# Mutating a nanobody against phosphoheptose isomerase

The surface of phosphoheptose isomerase covered by this nanobody consisted of helices and neighboring loops, where proline, valine and phenylalanine side chains lay among charged arginines and glutamates.

Target sequence: MSDRQAREAARFTGIMEDGALLRRRVAVEMRDSVLAVVDRCEAAMRDGGKLFFCGNGGSSADAQHLACEWTVRLRGAVARPSWPAVALAADSVTMSASGNDFGFAEVFARPLSGLGRRGDVLFGLTTSGRSPNVVRALEVGREMGLATVGLLGGEGEPARGFCDHVLLVPSAETARVQELHITLGHAILELLEDRLTGRR

Starting nanobody: EVQLVESGGGLVQPGGSLRLSCAASGGTSSSSYMGWFRQAPGKEREFVAAIIWSSGGTAYADSVKGRFTISADNSKNTAYLQMNSLKPEDTAVYYCAKVKDNTEKDWGQGTLVTVSS

Here is the predicted structure of the unmutated complex.
């Protein structure tokens, strides 16, 4: 093995070990917070409410991923009706119009203000905790009476200050944080689906 | 291009108060927020407070809640940090930053706050 290949193998192992450590830490530290989020989502689902998701870049992909699995199918062996979820500004038309007419900080808050109702739940995904358009959406959602959930990283600030529930991955590395965000999203939706279907 | 100028730092006794100012020029503030951060010797820079320009919405680090108040004067394009009940652990260089996207490229030069008897 060349010196370069040895460094690359060690680097790869380090990436995987960092992720494993974070998963174990989150599994212990976030139990109560995750269950509180599931409780709130269950209340919304039973009261005719919706789940909203928003984020930038890879976090937009996560938002669309989770919304799709909620509206279409999460687990292949589980039969259930479609449940309501929206990934905010997922289409280029809404994104560009909101950005052009109201500014990029408003691209999630603007459609949220028309679609959201009291008792709905907003998930804001920001690996830095600093994304202005996510911060603004969380603020607007809270003012409208939505429950706000932050899937955060870094220090989680200032986004944390606008969240009713905080799921802060303790890492400054965007990739590691996003891996945990989708993991937490899947876990929350699986637990919620179990409750709504009476399974597991 | 936004230019940020902090002022109001100094030496103060424990229990005292200071008011920091951060004047912004050259850029647009629409749909963005202003943040205060601090860095104590040998420590990493940490979040203190933020204010959303468009709404006046605020957020605070737990360590300063109830003691510090962030405000803004949009007519002067200036944010303020009122620091009350100061403690020695508040000793740090305080930086303001204007956050427009996921970057914090618009930092001020910092202003030193020393809390000592």
């Amino acid at each position: 093995m060349s010196d370069r290949q040895a460094r690359e193998a060690a680097r790869f192992t380090g990436i995987m070990e960092d992720g494993a450590l974070l998963r174990r830490r989150v599994a212990v530290e976030m139990r109560d917070s995750v269950l509180a989020v599931v409780d709130r989502c269950e209340a919304a689902m039973r009261d005719g409410g919706k789940l909203f998701f928003c984020g930038n870049g890879g976090s937009s992909a996560d938002a669309q991923h989770l919304a799709c699995e909620w509206t279409v199918r999460l687990r292949g062996a589980v039969a259930r009706p479609s449940w309501p979820a929206v990934a905010l500004a997922a289409d280029s038309v809404t994104m560009s119009a909101s950005g052009n007419d109201f500014g990029f900080a408003e691209v999630f808050a603007r459609p949220l203000s028309g679609l959201g109702r009291r008792g709905d739940v907003l998930f804001g995904l920001t690996t830095s905790g600093r994304s202005p358009n996510v911060v603004r959406a969380l603020e607007v959602g809270r003012e409208m009476g939505l429950a706000t959930v932050g899937l955060l990283g870094g220090e989680g600030e200032p986004a944390r200050g606008f969240c009713d529930h905080v799921l802060l991955v303790p890492s400054a590395e965007t990739a590691r944080v996003q891996e945990l965000h989708i993991t937490l999203g899947h876990a929350i939706l699986e637990l919620l689906e179990d409750r709504l279907t009476g399974r597991r | 291009e936004v230019q940020l100028v902090e002022s109001g730092g100094g030496l103060v006794q424990p229990g005292g108060s200071l008011r920091l100012s951060c004047a912004a020029s050259g850029g647009t503030s629409s749909s963005s927020y202003m943040g205060w951060f601090r860095q104590a010797p040998g420590k990493e820079r940490e979040f203190v407070a933020a204010i959303i320009w468009s709404s006046g919405g605020t957020a605070y680090a737990d360590s300063v809640k109830g003691r510090f108040t962030i405000s803004a004067d949009n007519s002067k394009n200036t944010a303020y940090l009122q620091m009350n009940s100061l403690k020695p652990e508040d000793t740090a260089v305080y930086y303001c930053a204007k956050v427009k996207d996921n970057t914090e490229k618009d930092w001020g030069q910092g202003t030193l706050v020393t809390v000592s008897s």

Residues are numbered sequentially along each chain, without an antibody numbering scheme. All structures and binding outcomes here came from computation, and none was measured. Each design added one mutation to the baseline, the best design up to that point, and was compared with it.

## Aspartate 101 to methionine

Asp101, in the binder's CDR3 loop, only grazed target Pro132. Methionine left predicted binding about the same and was not kept. It lay against target Phe104, Ala105 and Pro132, while binder Thr103 gained packing and a backbone hydrogen bond with target Arg130. These added contacts did not explain the neutral result.

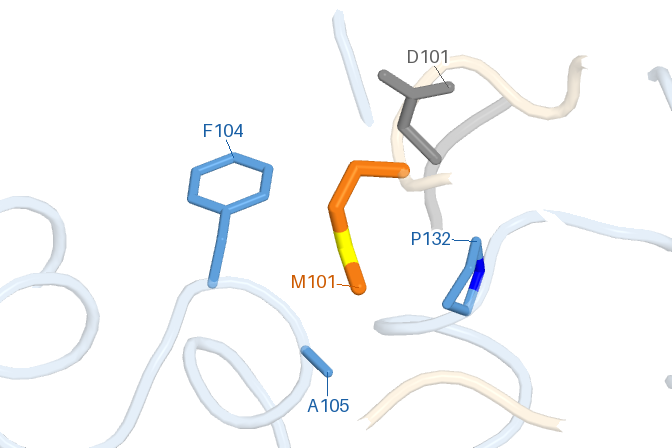
Aspartate 101 (gray) to methionine (orange), with target Phe104, Ala105 and Pro132 in blue. The close-ups each come from a single predicted structure, whose polar contacts are dashed; the discussion ignores those that don't recur across predictions.

## Glycine 57 to leucine

Gly57 in CDR2 made faint contact with target Glu139 and Phe162. The leucine design underperformed badly in silico, and the baseline stood. No reliable bound structure emerged, possibly because a bulky side chain had no room here.

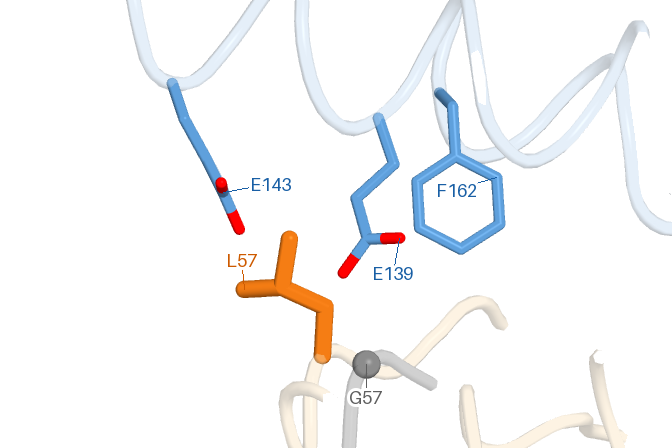
Glycine 57 to leucine, with target Glu139, Glu143 and Phe162.

## Valine 99 to methionine

Val99 in CDR3 brushed target Arg130 and Pro132. Methionine was computed to be highly unfavorable and was dropped. The binder could not be placed with confidence, so the cause was uncertain, but the short, branched valine may have supported the loop's base better.

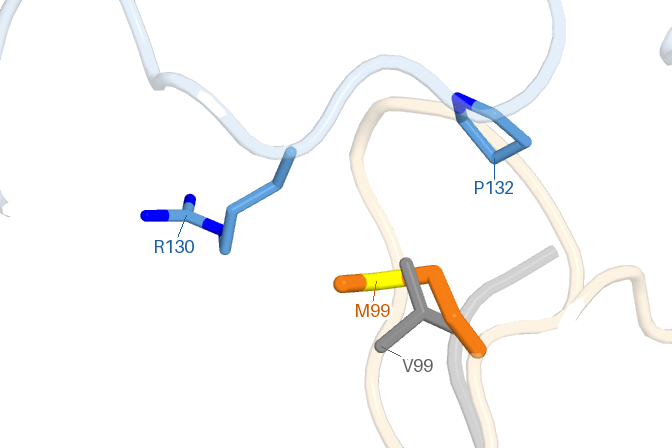
Valine 99 to methionine, with target Arg130 and Pro132.

## Isoleucine 52 to asparagine

Ile52 in CDR2 rested against target Val135, Glu139 and Phe162. Asparagine was predicted to weaken binding greatly, so isoleucine stayed. The modelled complex was unreliable, but a polar amide was probably a poor cover for the hydrophobic valine and phenylalanine.

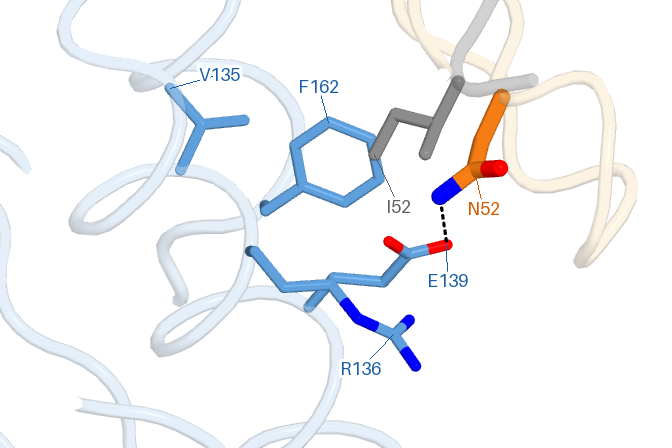
Isoleucine 52 to asparagine, with target Val135, Arg136, Glu139 and Phe162.

## Serine 32 to glycine

Ser32 in CDR1 had no consistent contact with the target. The glycine design outperformed the baseline in silico and replaced it. Gly32 only skimmed target Ala105 and Pro132, while binder Phe37 gained contact with target Arg130. Removing the side chain may have let the loop settle more comfortably against the surface.

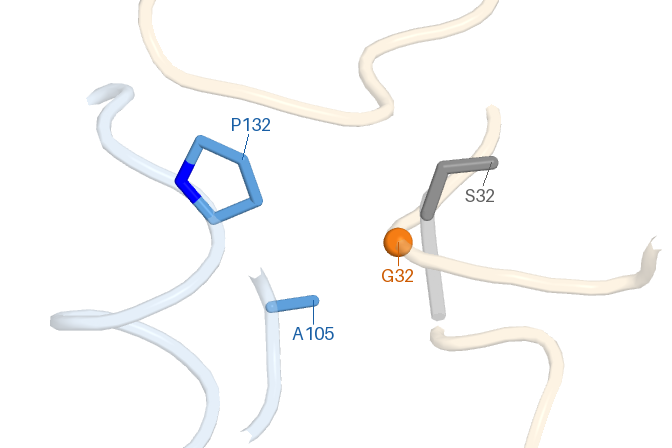
Serine 32 to glycine, with target Ala105 and Pro132.

## Tyrosine 33 to phenylalanine

Tyr33 in CDR1 lay against target Arg130, Pro132 and Pro158 and hydrogen-bonded to the Arg130 backbone. Phenylalanine was predicted to weaken binding and was not adopted. The ring kept its packing, but the hydrogen bond disappeared with the hydroxyl, a likely cause of the decline. Contacts of binder Ala59 with target Pro158 and binder Asn102 with target Asn56 were also lost.

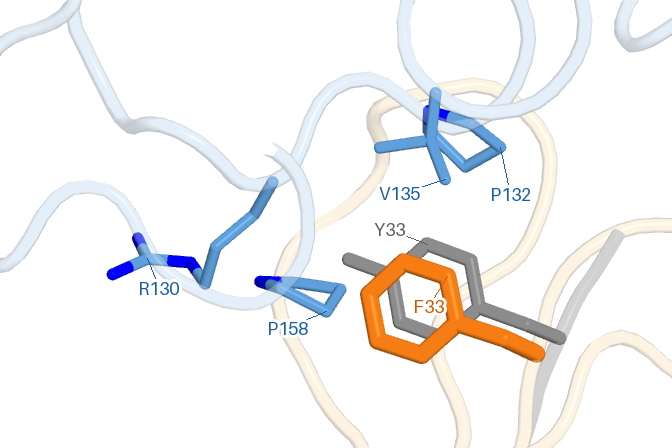
Tyrosine 33 to phenylalanine, with target Arg130, Pro132, Val135 and Pro158.

## Glycine 32 to asparagine

The baseline's Gly32 lightly touched target Ala105 and Pro132. Asparagine was computed to be strongly unfavorable, and glycine remained. Asn32 made the same marginal contacts, but those of CDR3 changed. Binder Asp101 gained hydrogen bonds to target Ser128 and Ser131, and binder Val99 traded target Pro132 for Arg130. Binder Phe37 left target Arg130, and binder Asn102 lost a hydrogen bond to target Asn56. Since serine also trailed glycine, a side chain here may have disturbed how the loops fitted together.

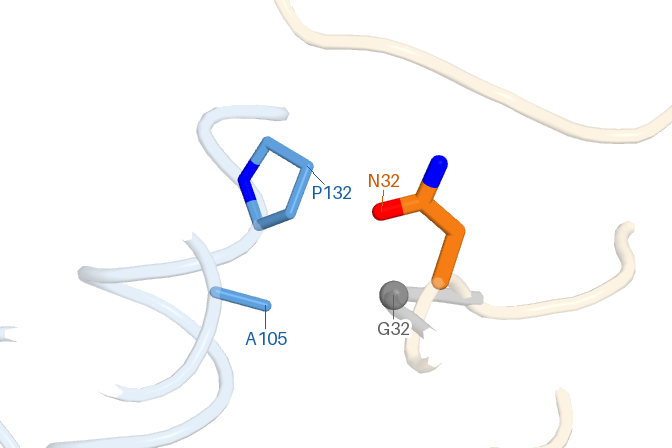
Glycine 32 to asparagine, with target Ala105 and Pro132.

## Lysine 105 to tyrosine

Lys105 in CDR3 sat near target Arg130, which was also positively charged. Tyrosine was predicted to strengthen binding greatly and joined Gly32 in the baseline. Tyr105 leaned against Arg130, probably replacing repulsion with the favorable contact that an aromatic ring can offer arginine.

Elsewhere, binder Tyr33 reached target Val135, binder Gly57 gained a backbone hydrogen bond to target Glu139, and binder Ala59 exchanged target Pro158 for Gly161. In the framework, Phe37 lost contact with target Arg130, and Phe47 lost its backbone hydrogen bond to target Glu155.

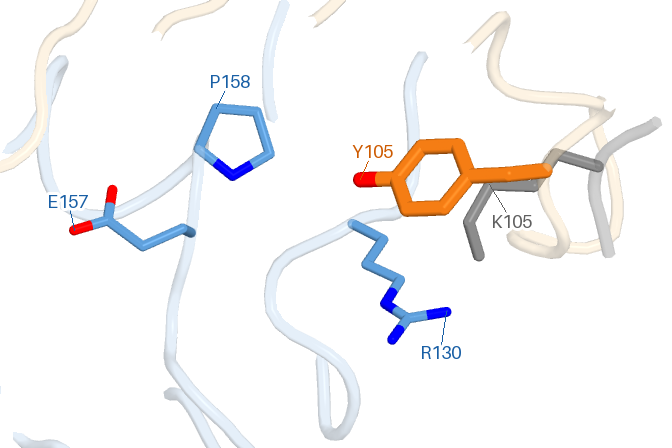
Lysine 105 to tyrosine, with target Arg130, Glu157 and Pro158.

## Tryptophan 53 to serine

Trp53 in CDR2 made no lasting contact with the target. Serine was computed to be roughly neutral, and the baseline was unchanged. Ser53 did not engage the target either, suggesting that this side chain lay outside the working interface.

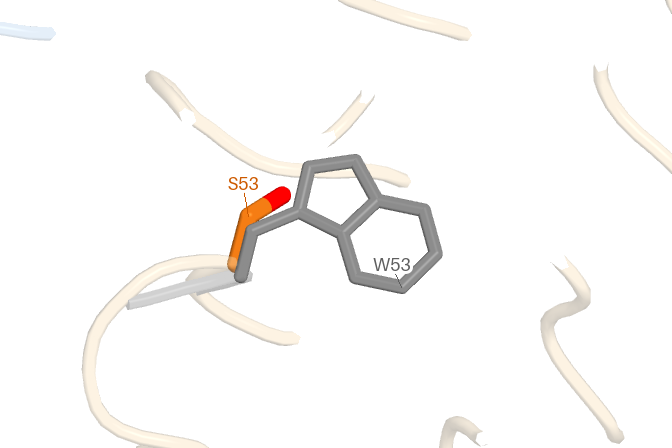
Tryptophan 53 to serine, with no target residue near enough to draw.

## Alanine 50 to lysine

Ala50 in CDR2 sat against target Pro158. With lysine, the design underperformed severely in silico and was discarded. It gave no trustworthy binding arrangement, perhaps because a long, charged side chain could not fit where a methyl group had met the proline.

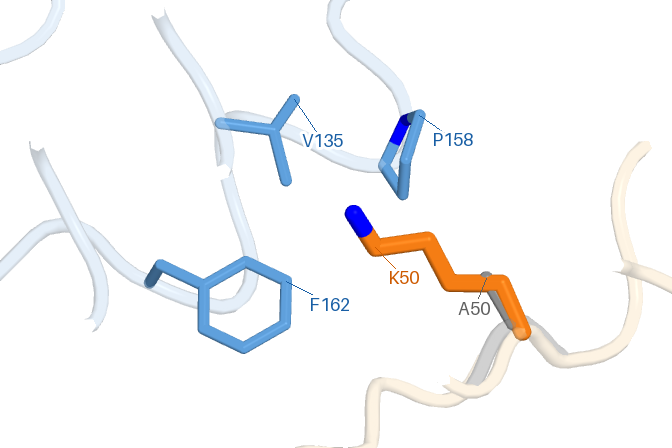
Alanine 50 to lysine, laid onto the earlier design's pose, with target Val135, Pro158 and Phe162.

## Threonine 103 to isoleucine

Thr103 in CDR3 contacted target Arg130 and Ser131. The mutation was predicted to weaken binding and was left behind. Ile103 kept both partners, but binder Asp101 lost its packing against target Phe104. The larger, nonpolar side chain may have shifted the loop.

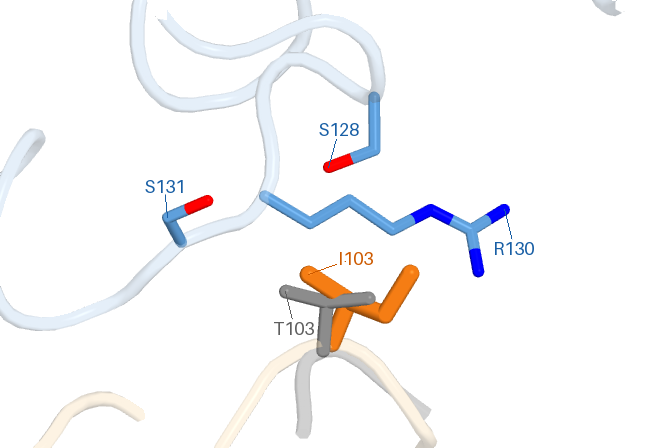
Threonine 103 to isoleucine, with target Ser128, Arg130 and Ser131.

## Glycine 57 to glutamine

In this baseline, the backbone of binder Gly57 hydrogen-bonded to target Glu139. Glutamine was computed to be unfavorable and was not retained. It rested against Glu139 without that bond, and binder Ile52 lost contact with target Val135. Accommodating a side chain probably nudged CDR2 out of position.

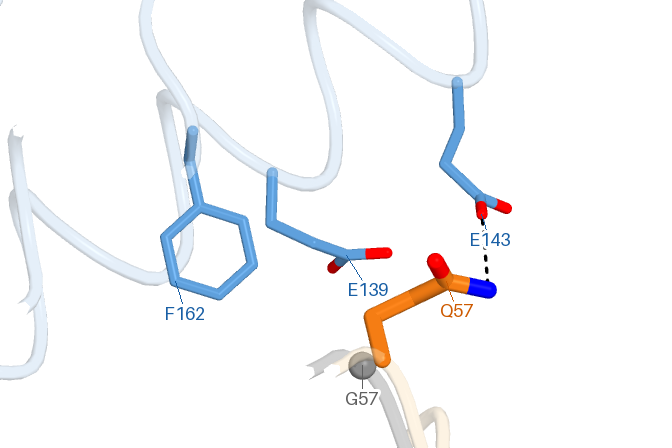
Glycine 57 to glutamine, with target Glu139, Glu143 and Phe162.

## Glycine 57 to leucine, alongside Gly32 and Tyr105

Leucine again replaced binder Gly57, this time with the backbone hydrogen bond to target Glu139 present in the baseline. Predicted binding weakened sharply, and glycine stayed. Once more, no dependable complex emerged. Together with glutamine, this suggested little room for large side chains, whether polar or hydrophobic.

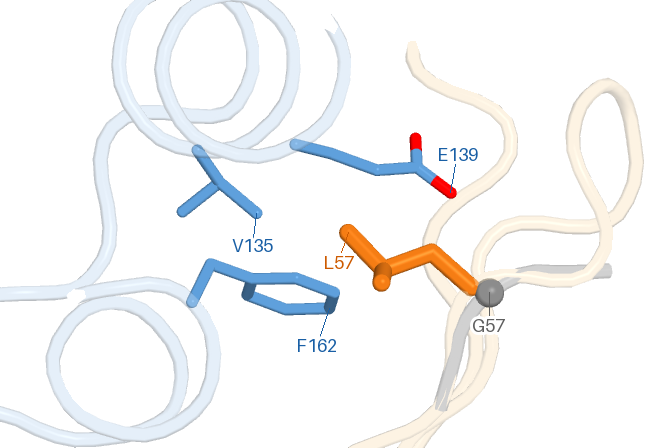
Glycine 57 to leucine, laid onto the earlier design's pose, with target Val135, Glu139 and Phe162.

## Serine 54 to alanine

Ser54 in CDR2 made glancing contact with target Glu106 and Arg136. The alanine design roughly matched the baseline in silico and did not replace it. Ala54 touched the same residues just as lightly, so the hydroxyl seemed to contribute little.

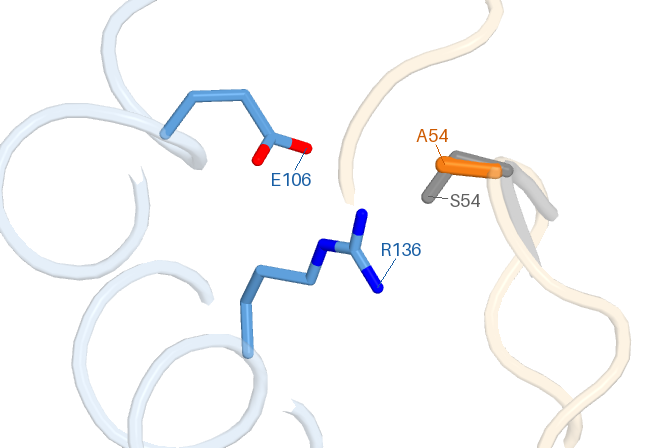
Serine 54 to alanine, with target Glu106 and Arg136.

## Serine 55 to aspartate

Ser55 in CDR2 hydrogen-bonded to target Glu139. Aspartate was computed to be unfavorable and was set aside. It formed a salt bridge with target Arg136, but lost the hydrogen bond and brought negative charge near target Glu139 and Glu143. Those costs probably outweighed the new attraction.

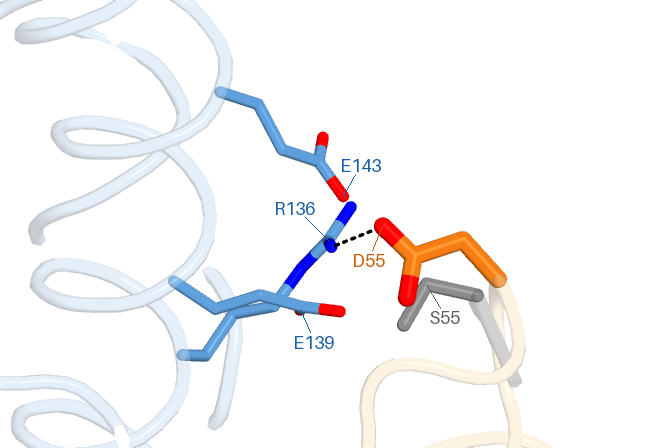
Serine 55 to aspartate, with target Arg136, Glu139 and Glu143.

## Tyrosine 33 to leucine

Binder Tyr33 now contacted target Arg130, Pro132, Val135 and Pro158, still hydrogen-bonding to the Arg130 backbone. Leucine underperformed by a wide margin in silico, so tyrosine remained. Leu33 lost both the bond and the packing with Arg130 while keeping the other partners.

Binder Thr103 gained a backbone hydrogen bond to target Arg130, but binder Gly57 lost its bond to target Glu139, and binder Ala59 left target Gly161. Considered alongside the milder decline with phenylalanine, this suggested that both ring and hydroxyl mattered.

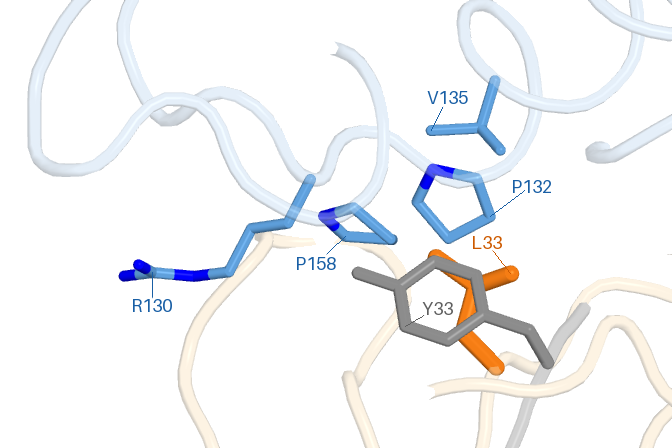
Tyrosine 33 to leucine, with target Arg130, Pro132, Val135 and Pro158.

## The resulting design and the target's preferences

The best design carried serine 32 to glycine and lysine 105 to tyrosine. It far outperformed the starting nanobody in silico, and its interface was predicted with confidence.

Final nanobody: EVQLVESGGGLVQPGGSLRLSCAASGGTSSSGYMGWFRQAPGKEREFVAAIIWSSGGTAYADSVKGRFTISADNSKNTAYLQMNSLKPEDTAVYYCAKVKDNTEYDWGQGTLVTVSS

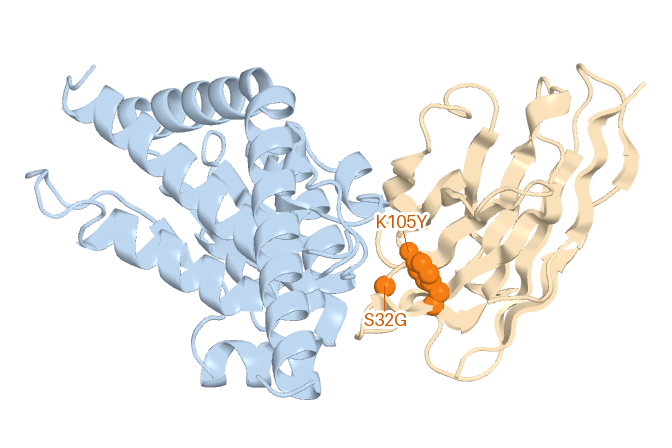
The final complex, with the target pale blue, the binder pale orange and the mutations at positions 32 and 105 as orange spheres.

Around target Arg130, the predictions favored tyrosine at binder position 33 for packing and a hydrogen bond, tyrosine over a positive lysine at 105, and threonine over isoleucine at 103. Across target Pro132, Val135, Pro158 and Phe162, they favored the binder's nonpolar Ala50, Ile52 and Val99. Beside target Glu139, they favored a neutral hydrogen-bonding side chain at binder position 55 and glycine at 57. Glycine was also preferred at 32, whereas 53 and 54 tolerated the smaller residues tried.

The computed results argued against long side chains at binder positions 50, 57 and 99, asparagine at 32 or 52, and like charges next to target Arg130 or Glu139.